Antibody side chains at the surface of a YdhG-like protein

A glutamate holds its negative charge beside a leucine and a tyrosine on one helix of our target, a YdhG-like domain-containing protein. Other helices and the C-terminal loop complete the site. Every structure and outcome here is computed, and none comes from a laboratory assay.

Target sequence: MDEQIQGVFDQFPKSVKEHLLQVRTLIFSVAEEHQLGSVEETLKWGQPSYMVKTGSTVRLGFDANDPQTYCVYFHCQTTLVETFRELYGDEMEYQGNRAIVFRIDKPLAEPQLRHCLYLALNYHKLKHLPLLGA

Starting antibody Fv: VH: QVQLVQSGAEVKKPGASVKVSCKAFGYTFTKYFIHWVRQAPGQGLEWVGWIFPKSGKTNYAQKFQGRVTMTRDTSISTAYMELSRLRSDDTAVYYCARMVPSTLSLDIWGQGTMVTVSS VL: DIQMTQSPSSVSASVGDRVTIACRASESVSTVLNWYQQRPGKAPQLLIYAANNLQSGVPSRFSGSGSGTDFTLTINSLQPEDFATYYCQQHLFGTSTFGGGTKLEIK

Predicted complex (target, then binder):
């Protein structure tokens, strides 16, 4: 992990950091499992940002005004969050067309999140399909 | 108990249409995809398409595009597959199967509906 | 379209034997590959999902392996109820393709 990006993770509250590092692990795991190539890890808007050639950017963060949650962000002009809401409904929480919201005091919905990450990291191949090909 | 129960066997002439039903029991119908898969006598499994009951969105195998229509009625937890312009090589057992979105696997299958197309 | 090729098309084996069945995709399907068992006159039943995950209620003598293009179903210590036809299935990018099937017969 790049030192600058490590510094951003180190600034998160401990529980938020632990959960976001778990999500980071899932992003790399999904990319490896599905042979999506190298994951580009950078900062966008001060947030850890993850991209593969075939996908839309995934970002990690939290809202300091809601310290009991952490977020996985998606490009708001995609159909990603709209599709996640249709597929998973009340099994997860969402913010507009841009985020999945998780609580630090609840277990991560890992099977659902892995599927959402798969869709995001393949977005350019899937964007023309109903429900992103799910 | 989670299960899919399909309509009974059908005998049709070439050029006709058939509509097979698949009623879901024991689970939230709108949370899972319904796939249709057919099997000609003595042959393997062939995917026809899927419907997502919550929205009614569908995706069909290219071979069936233009001849198949998948619908559902969420008030009675029932999915339908209609195949038109039937030919003798459409003779098969037609299965519905539930797909789990997070695993992309067909975990529950209906008992099958035999459709025989003969002149 | 992704083509799925199973081999062998049939195999004869005895109770207690170890059998492997192969499935090859014409292009990578990642780990989005499932295995089904179909007994004569019955609907298929899910055995393995996502290449190597055992479905609930399936005996541990069944296992799956592989990723990308080459996948294997293994049955250790065959039982009488295992004589059936086995199918692999990919579901990458919203469409499915089944392999041609492997018929497992008692010797």
């Amino acid at each position: 992990m790049d030192e600058q990006i490590q510094g951003v993770f180190d600034q998160f509250p401990k529980s938020v950091k632990e959960h976001l590092l778990q999500v980071r692990t899932l992003i790399f795991s999904v990319a490896e499992e599905h042979q999506l190539g190298s994951v580009e890890e950078t900062l966008k808007w001060g947030q850890p940002s993850y991209m593969v050639k075939t996908g839309s950017t995934v970002r990690l963060g939290f809202d300091a005004n809601d310290p009991q949650t952490y977020c996985v962000y998606f490009h708001c002009q995609t159909t990603l969050v709209e599709t996640f809401r249709e597929l998973y409904g009340d099994e997860m929480e969402y913010q507009g067309n841009r985020a999945i919201v998780f609580r630090i005091d609840k277990p991560l919905a890992e099977p659902q999140l892995r599927h959402c990450l798969y869709l995001a990291l393949n977005y350019h191949k899937l964007k023309h399909l109903p429900l992103l090909g799910a | 108990q989670v299960q899919l129960v399909q309509s009974g066997a059908e005998v049709k002439k070439p050029g006709a249409s058939v509509k097979v039903s698949c009623k879901a029991f024991g689970y939230t119908f709108t949370k899972y995809f319904i796939h249709w898969v057919r099997q000609a006598p003595g042959q393997g499994l062939e995917w026809v398409g899927w419907i997502f009951p919550k929205s009614g969105k569908t995706n069909y195998a290219q071979k069936f595009q233009g001849r198949v229509t998948m619908t559902r009625d969420t008030s009675i937890s029932t999915a339908y597959m209609e195949l038109s312009r039937l030919r003798s090589d459409d003779t098969a057992v037609y299965y519905c199967a539930r797909m789990v979105p997070s695993t992309l696997s067909l975990d529950i299958w209906g008992q099958g509906t035999m459709v025989t197309v003969s002149s | 379209d992704i083509q799925m090729t199973q081999s062998p098309s049939s195999v004869s084996a005895s109770v207690g034997d170890r059998v492997t069945i192969a499935c090859r995709a014409s292009e990578s399907v990642s780990t989005v590959l499932n295995w089904y068992q179909q007994r004569p006159g019955k609907a298929p039943q899910l055995l393995i999902y996502a290449a190597n995950n055992l479905q609930s209620g399936v005996p541990s003598r069944f296992s799956g392996s592989g990723s990308g293009t080459d996948f294997t179903l293994t049955i250790n210590s065959l039982q009488p109820e295992d004589f059936a036809t086995y199918y692999c299935q990919q579901h990458l990018f919203g469409t499915s393709t089944f392999g041609g099937g492997t018929k497992l017969e008692i010797k």

H: and L: mark the binder's heavy and light chains, each numbered sequentially; target residues have no prefix. Each design is made from and compared with the template, meaning the best design so far.

1. Take methionine in place of L:Gly94, a CDR-L3 residue whose backbone hydrogen-bonds to that of Gly133. Does this help or harm binding? Prediction: It harms, badly. No reliable pose emerges, so there are no new contacts to inspect. Perhaps the loop needs glycine's small size or backbone freedom.

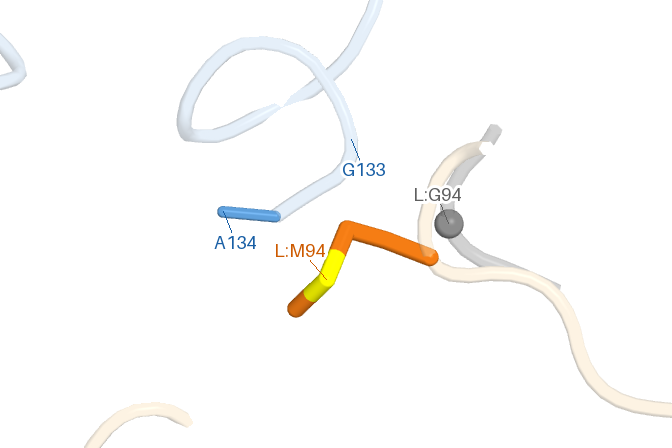
Methionine in place of L:Gly94, laid onto the template's pose near Gly133 and Ala134, with the old residue gray, the new orange and the target blue. These views use one predicted model apiece and draw its polar contacts as dashes; a bond that most other predictions lack is treated as absent in the text.

2. What does arginine in place of L:Gly94, that same backbone partner of Gly133, do to binding? Prediction: It weakens binding greatly. Again the pose is uncertain. Charged and nonpolar replacements fare alike, which suggests a problem of shape.

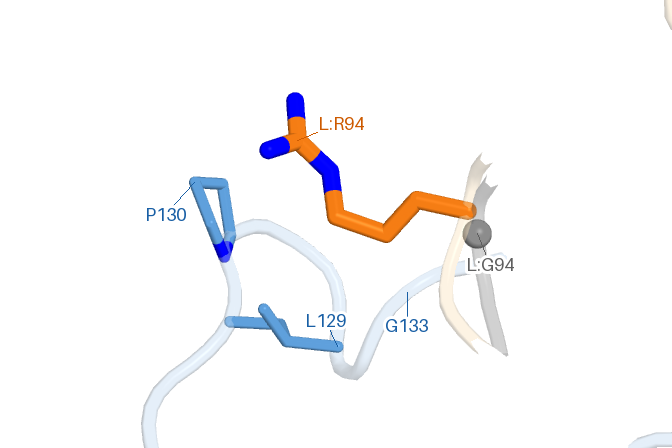
Arginine in place of L:Gly94, with Leu129, Pro130 and Gly133.

3. In CDR-H2, H:Lys57 forms a salt bridge with Glu86 and rests against Leu131. Is valine in its place an improvement? Prediction: Yes, and this design becomes the template. Valine keeps the Leu131 contact and gives up the salt bridge. Possibly that charge pair does little to repay the cost of shedding water.

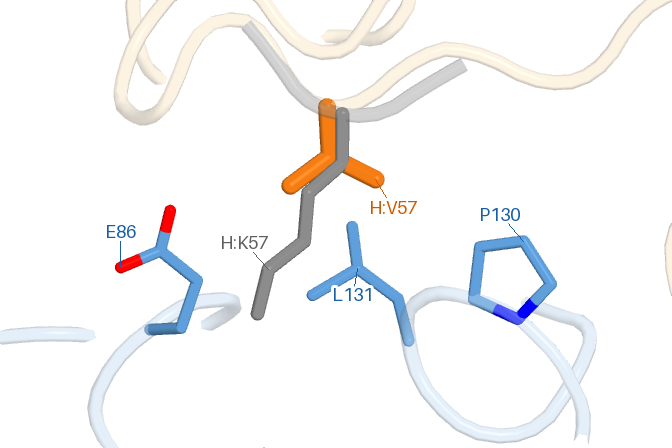
Valine in place of H:Lys57, with Glu86, Pro130 and Leu131.

4. Judge arginine in place of H:Lys54, aspartate in place of H:Ser55 and leucine in place of H:Val57. The lysine hydrogen-bonds to the backbone of Arg85 and Glu86, the serine bonds to Glu86, and the valine touches Leu131. Does binding drop? Prediction: Yes, steeply. Arginine keeps the Glu86 bond but not the Arg85 one, and leucine still meets Leu131. Aspartate sets a negative charge near Glu86, so repulsion is a likely suspect, though no edit is isolated.

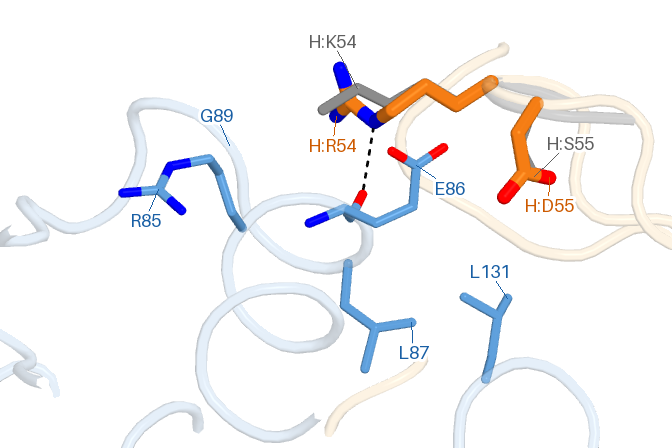
Arginine in place of H:Lys54 and aspartate in place of H:Ser55, with Arg85, Glu86 and Leu87.

5. Consider asparagine in place of H:Lys54, histidine in place of H:Pro101 and methionine in place of L:Phe93. The lysine bonds to Arg85 and Glu86; the proline, in CDR-H3, touches Tyr88 and bonds through its backbone to His115; the phenylalanine lies against Asn122, Lys125 and Leu126. Is the binder less effective? Prediction: Yes, less effective. Asparagine bonds to Glu86 and histidine reaches Leu87, but methionine loses Asn122, and L:Gly94 loses its bond to Gly133. We cannot assign the blame to one edit.

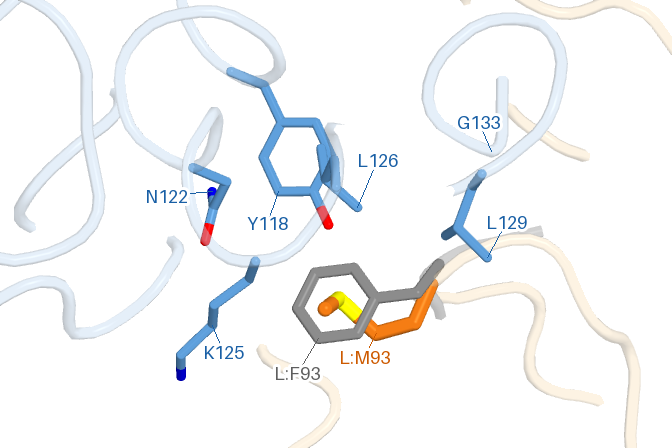
Methionine in place of L:Phe93, with Asn122, Lys125 and Leu126.

6. In CDR-L1, L:Val32 only grazes His34 and Tyr118. With leucine in its place, does the binder hold on any differently? Prediction: Yes, it holds on better, and the edit joins the template. Leucine settles against both rings, while H:Val57 gains contact with Pro130. The longer side chain probably fills a small gap.

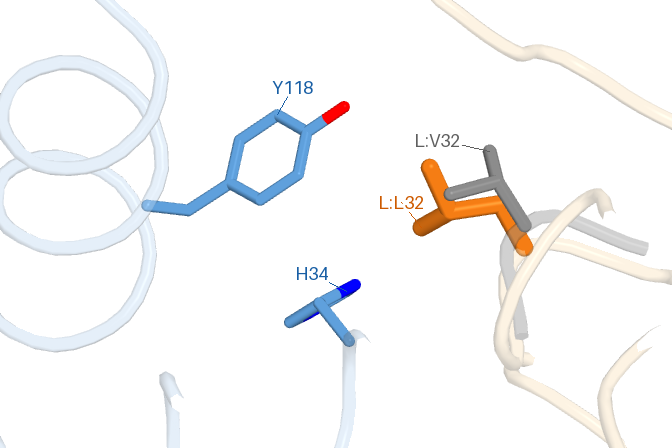
Leucine in place of L:Val32, with His34 and Tyr118.

7. H:Trp50, in CDR-H2, lies against Pro130 and Leu131. Does tyrosine in its place help or harm? Prediction: It harms, severely. Tyrosine merely brushes Pro130, Gly133 and Ala134, and L:His91 loses a hydrogen bond to the Ala134 backbone. A single ring seems too small to support the target's terminal loop.

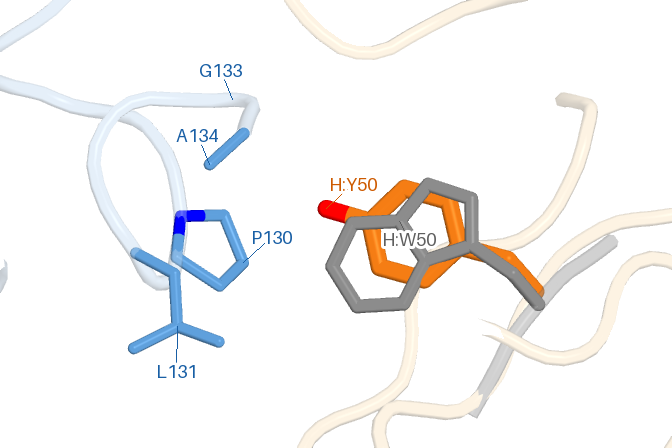
Tyrosine in place of H:Trp50, with Pro130, Leu131, Gly133 and Ala134.

8. L:Ser30, in CDR-L1, touches His34 and hydrogen-bonds to it. What does tyrosine in its place do? Prediction: It weakens binding. Tyrosine still touches His34 and bonds to Lys125, but the His34 hydrogen bond disappears, as does the one from L:Thr31 to Glu33. Bulk may disturb this close polar fit.

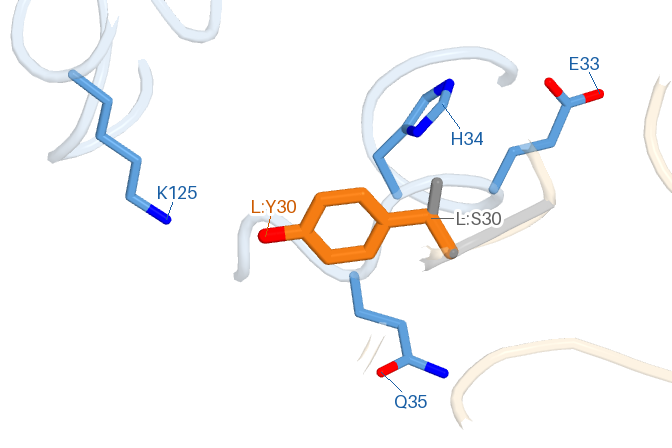
Tyrosine in place of L:Ser30, with Glu33, His34 and Lys125.

9. Is asparagine in place of L:Ser30, the hydrogen-bond partner of His34, an improvement? Prediction: No, a regression. Asparagine leans on His34, yet the same bonds go missing. Polarity alone apparently cannot stand in for serine's short reach.

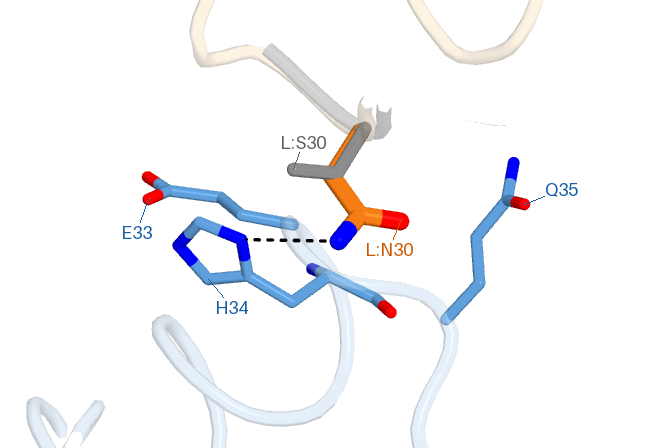
Asparagine in place of L:Ser30, with Glu33, His34 and Gln35.

10. Judge tyrosine in place of H:Phe52, threonine in place of L:Ser30 and serine in place of L:Phe93. H:Phe52 contacts Glu86, Leu87 and Leu131, L:Ser30 bonds to His34, and L:Phe93 meets Lys125 and Leu126. Does binding drop? Prediction: Yes, sharply. The pose shifts: tyrosine retains only Leu131, threonine touches His34 without bonding, and serine trades the ring's packing for a bond to Tyr118. H:Phe33 also loses Leu87, and H:Trp50 loses Leu131. Lost nonpolar contact plausibly matters, but the edits remain entangled.

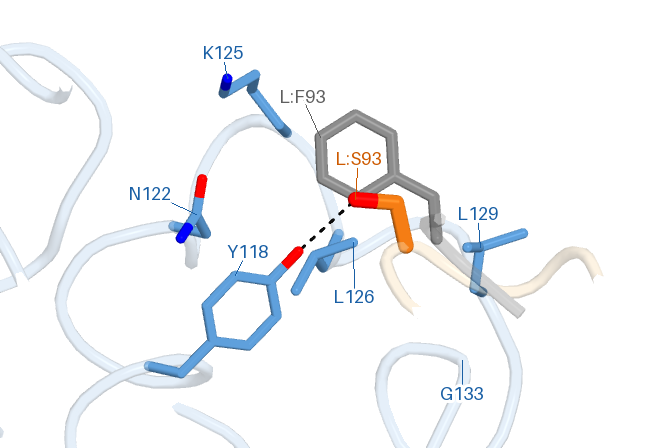
Serine in place of L:Phe93, with Tyr118, Lys125 and Leu126.

11. H:Ser102, in CDR-H3, touches Pro111 and bonds through its backbone to Tyr88. Does proline in its place make the binder less effective? Prediction: No, more effective, and we carry it forward. Proline gives up the hydrogen bond but nestles against both Tyr88 and Pro111. Its ring probably suits this nonpolar patch and may steady the loop.

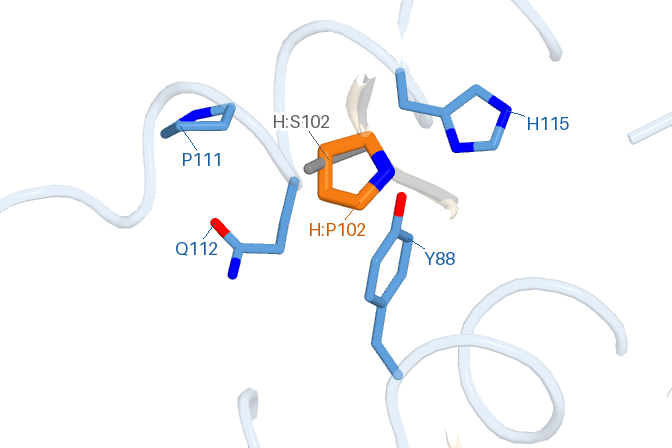
Proline in place of H:Ser102, with Tyr88, Pro111, Gln112 and His115.

12. Take isoleucine in place of H:Phe33, valine in place of H:Trp50 and serine in place of L:His91. The phenylalanine, in CDR-H1, contacts Leu87, Leu131 and Ala134; the tryptophan covers Pro130 and Leu131; the histidine bonds to the Ala134 backbone. Does the binder hold on any differently? Prediction: Yes, it loses much of its hold. Isoleucine scarcely reaches Leu87, valine finds no lasting contact, and serine only skims Gly133. Shrinking them together likely leaves the terminal loop poorly supported, despite new contacts from H:Phe52 and L:Ser28.

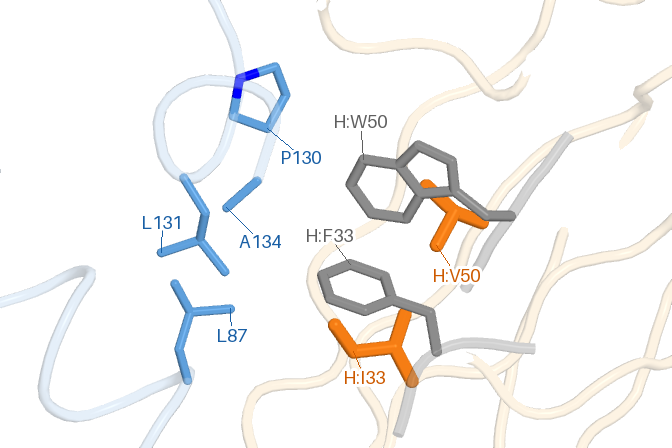
Isoleucine in place of H:Phe33 and valine in place of H:Trp50, with Leu87, Pro130, Leu131 and Ala134.

13. L:Leu32 rests against His34 and Tyr118. Does valine in its place help or harm? Prediction: It harms. Valine hardly reaches either ring, and although L:Phe93 regains Asn122, that appears not to compensate. The reversal supports our reading of design 6.

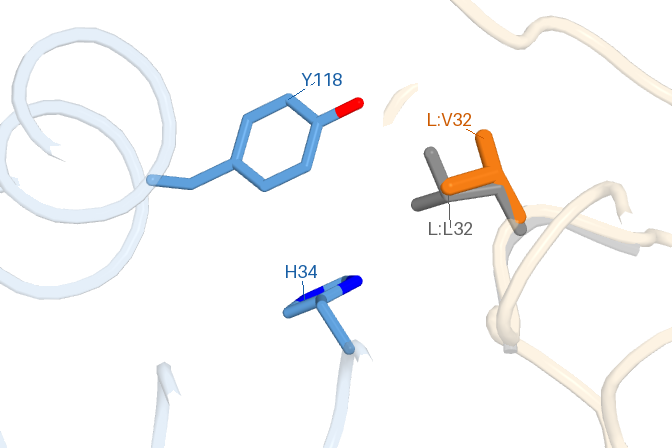
Valine in place of L:Leu32, with His34 and Tyr118.

14. Consider lysine in place of H:Val57, tryptophan in place of H:Thr58 and leucine in place of H:Pro101. The valine contacts Pro130 and Leu131, the threonine grazes Pro130, and the proline meets Tyr88 and His115. What happens to binding? Prediction: It strengthens, and all three edits enter the template. Lysine restores the Glu86 salt bridge, tryptophan only grazes Pro130, and leucine fits against Leu87, Tyr88 and His115. H:Pro102 gains Gln112 and His115, while some CDR-H2 contacts lapse. Fuller CDR-H3 packing may contribute, given that valine outdoes lysine in design 3, but the credit belongs to the set.

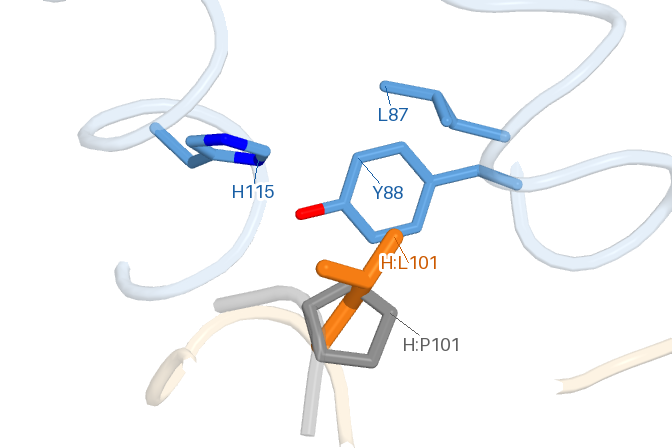
Leucine in place of H:Pro101, with Leu87, Tyr88 and His115.

15. In this template, L:Ser30 bonds to Glu33 and touches His34. Is glutamine in its place an improvement? Prediction: No, a step back. Glutamine bonds to His34 and contacts Glu33 and Arg114, but the Glu33 bond goes and L:Ser28 loses Gln35. Again a larger residue seems to unsettle its neighbors.

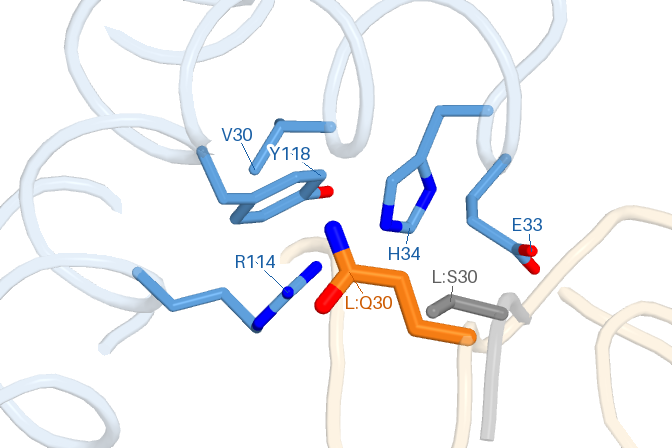
Glutamine in place of L:Ser30, with Glu33, His34 and Arg114.

16. Judge serine in place of L:Gly94, which now only brushes Leu129 and Gly133. Does binding drop? Prediction: Yes, a long way. Serine bonds to the backbone of Pro130 and Gly133, L:His91 moves its bond from Gly133 to Ala134, H:Trp50 loses Gly133, and L:Phe93 loses its backbone bond to Tyr118. These exchanges hardly explain so large a fall, though a need for glycine's size or flexibility would fit every replacement tried.

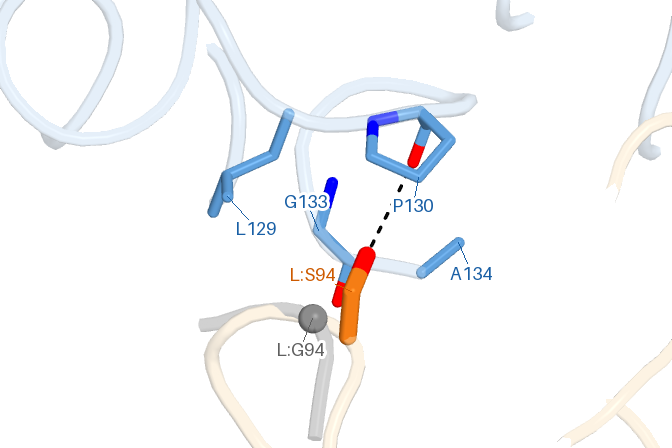
Serine in place of L:Gly94, with Leu129, Pro130, Gly133 and Ala134.

17. H:Phe33 spans Leu87, Leu131 and Ala134. Does leucine in its place make the binder less effective? Prediction: No, about equally effective, and the template keeps phenylalanine. Leucine retains only Ala134, while H:Lys57 gains packing against Glu86 and L:Leu92 against His34. Those gains may offset the loss.

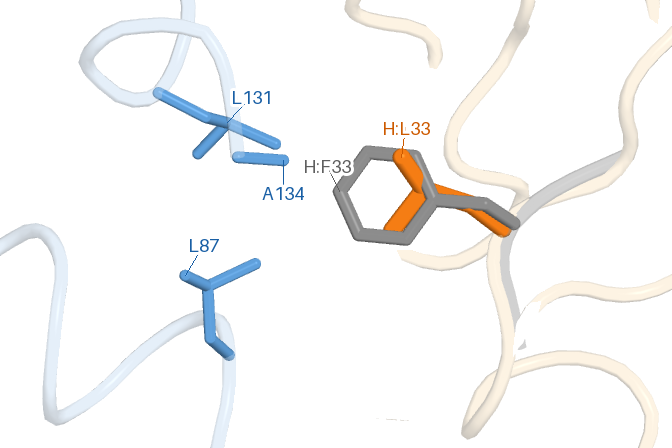
Leucine in place of H:Phe33, with Leu87, Leu131 and Ala134.

The best overall is design 14, predicted to bind far better than the start, with a confidently modelled interface. It differs from the start by H:Trp58, H:Leu101, H:Pro102 and L:Leu32.

Final sequence: VH: QVQLVQSGAEVKKPGASVKVSCKAFGYTFTKYFIHWVRQAPGQGLEWVGWIFPKSGKWNYAQKFQGRVTMTRDTSISTAYMELSRLRSDDTAVYYCARMVLPTLSLDIWGQGTMVTVSS VL: DIQMTQSPSSVSASVGDRVTIACRASESVSTLLNWYQQRPGKAPQLLIYAANNLQSGVPSRFSGSGSGTDFTLTINSLQPEDFATYYCQQHLFGTSTFGGGTKLEIK

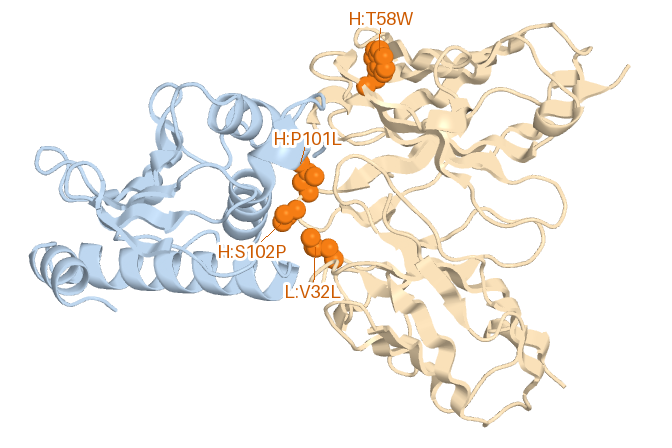
The whole final complex, with the target pale blue, the binder pale orange and the side chains that differ from the start as orange spheres.

What, then, does this target want? Around Leu87 and the terminal loop, the predictions favor a broad nonpolar surface built from H:Trp50, H:Phe52 and H:Phe33, with leucine serving about as well at the last position. Glu86 is met by H:Lys54, H:Ser55 and H:Lys57, though the salt bridge appears dispensable. Against the helices, the predictions favor nonpolar residues that fill the available space: L:Leu32, H:Pro102 and, on the evidence of a combined edit, H:Leu101. L:Phe93 covers Tyr118, Asn122 and Leu126, although its role is never tested alone.

Elsewhere they favor staying small, with glycine at L:94 and serine at L:30, even when a larger residue offers new hydrogen bonds. They argue against shrinking H:Trp50 or L:Leu32 and, more tentatively, against placing a negative charge beside Glu86.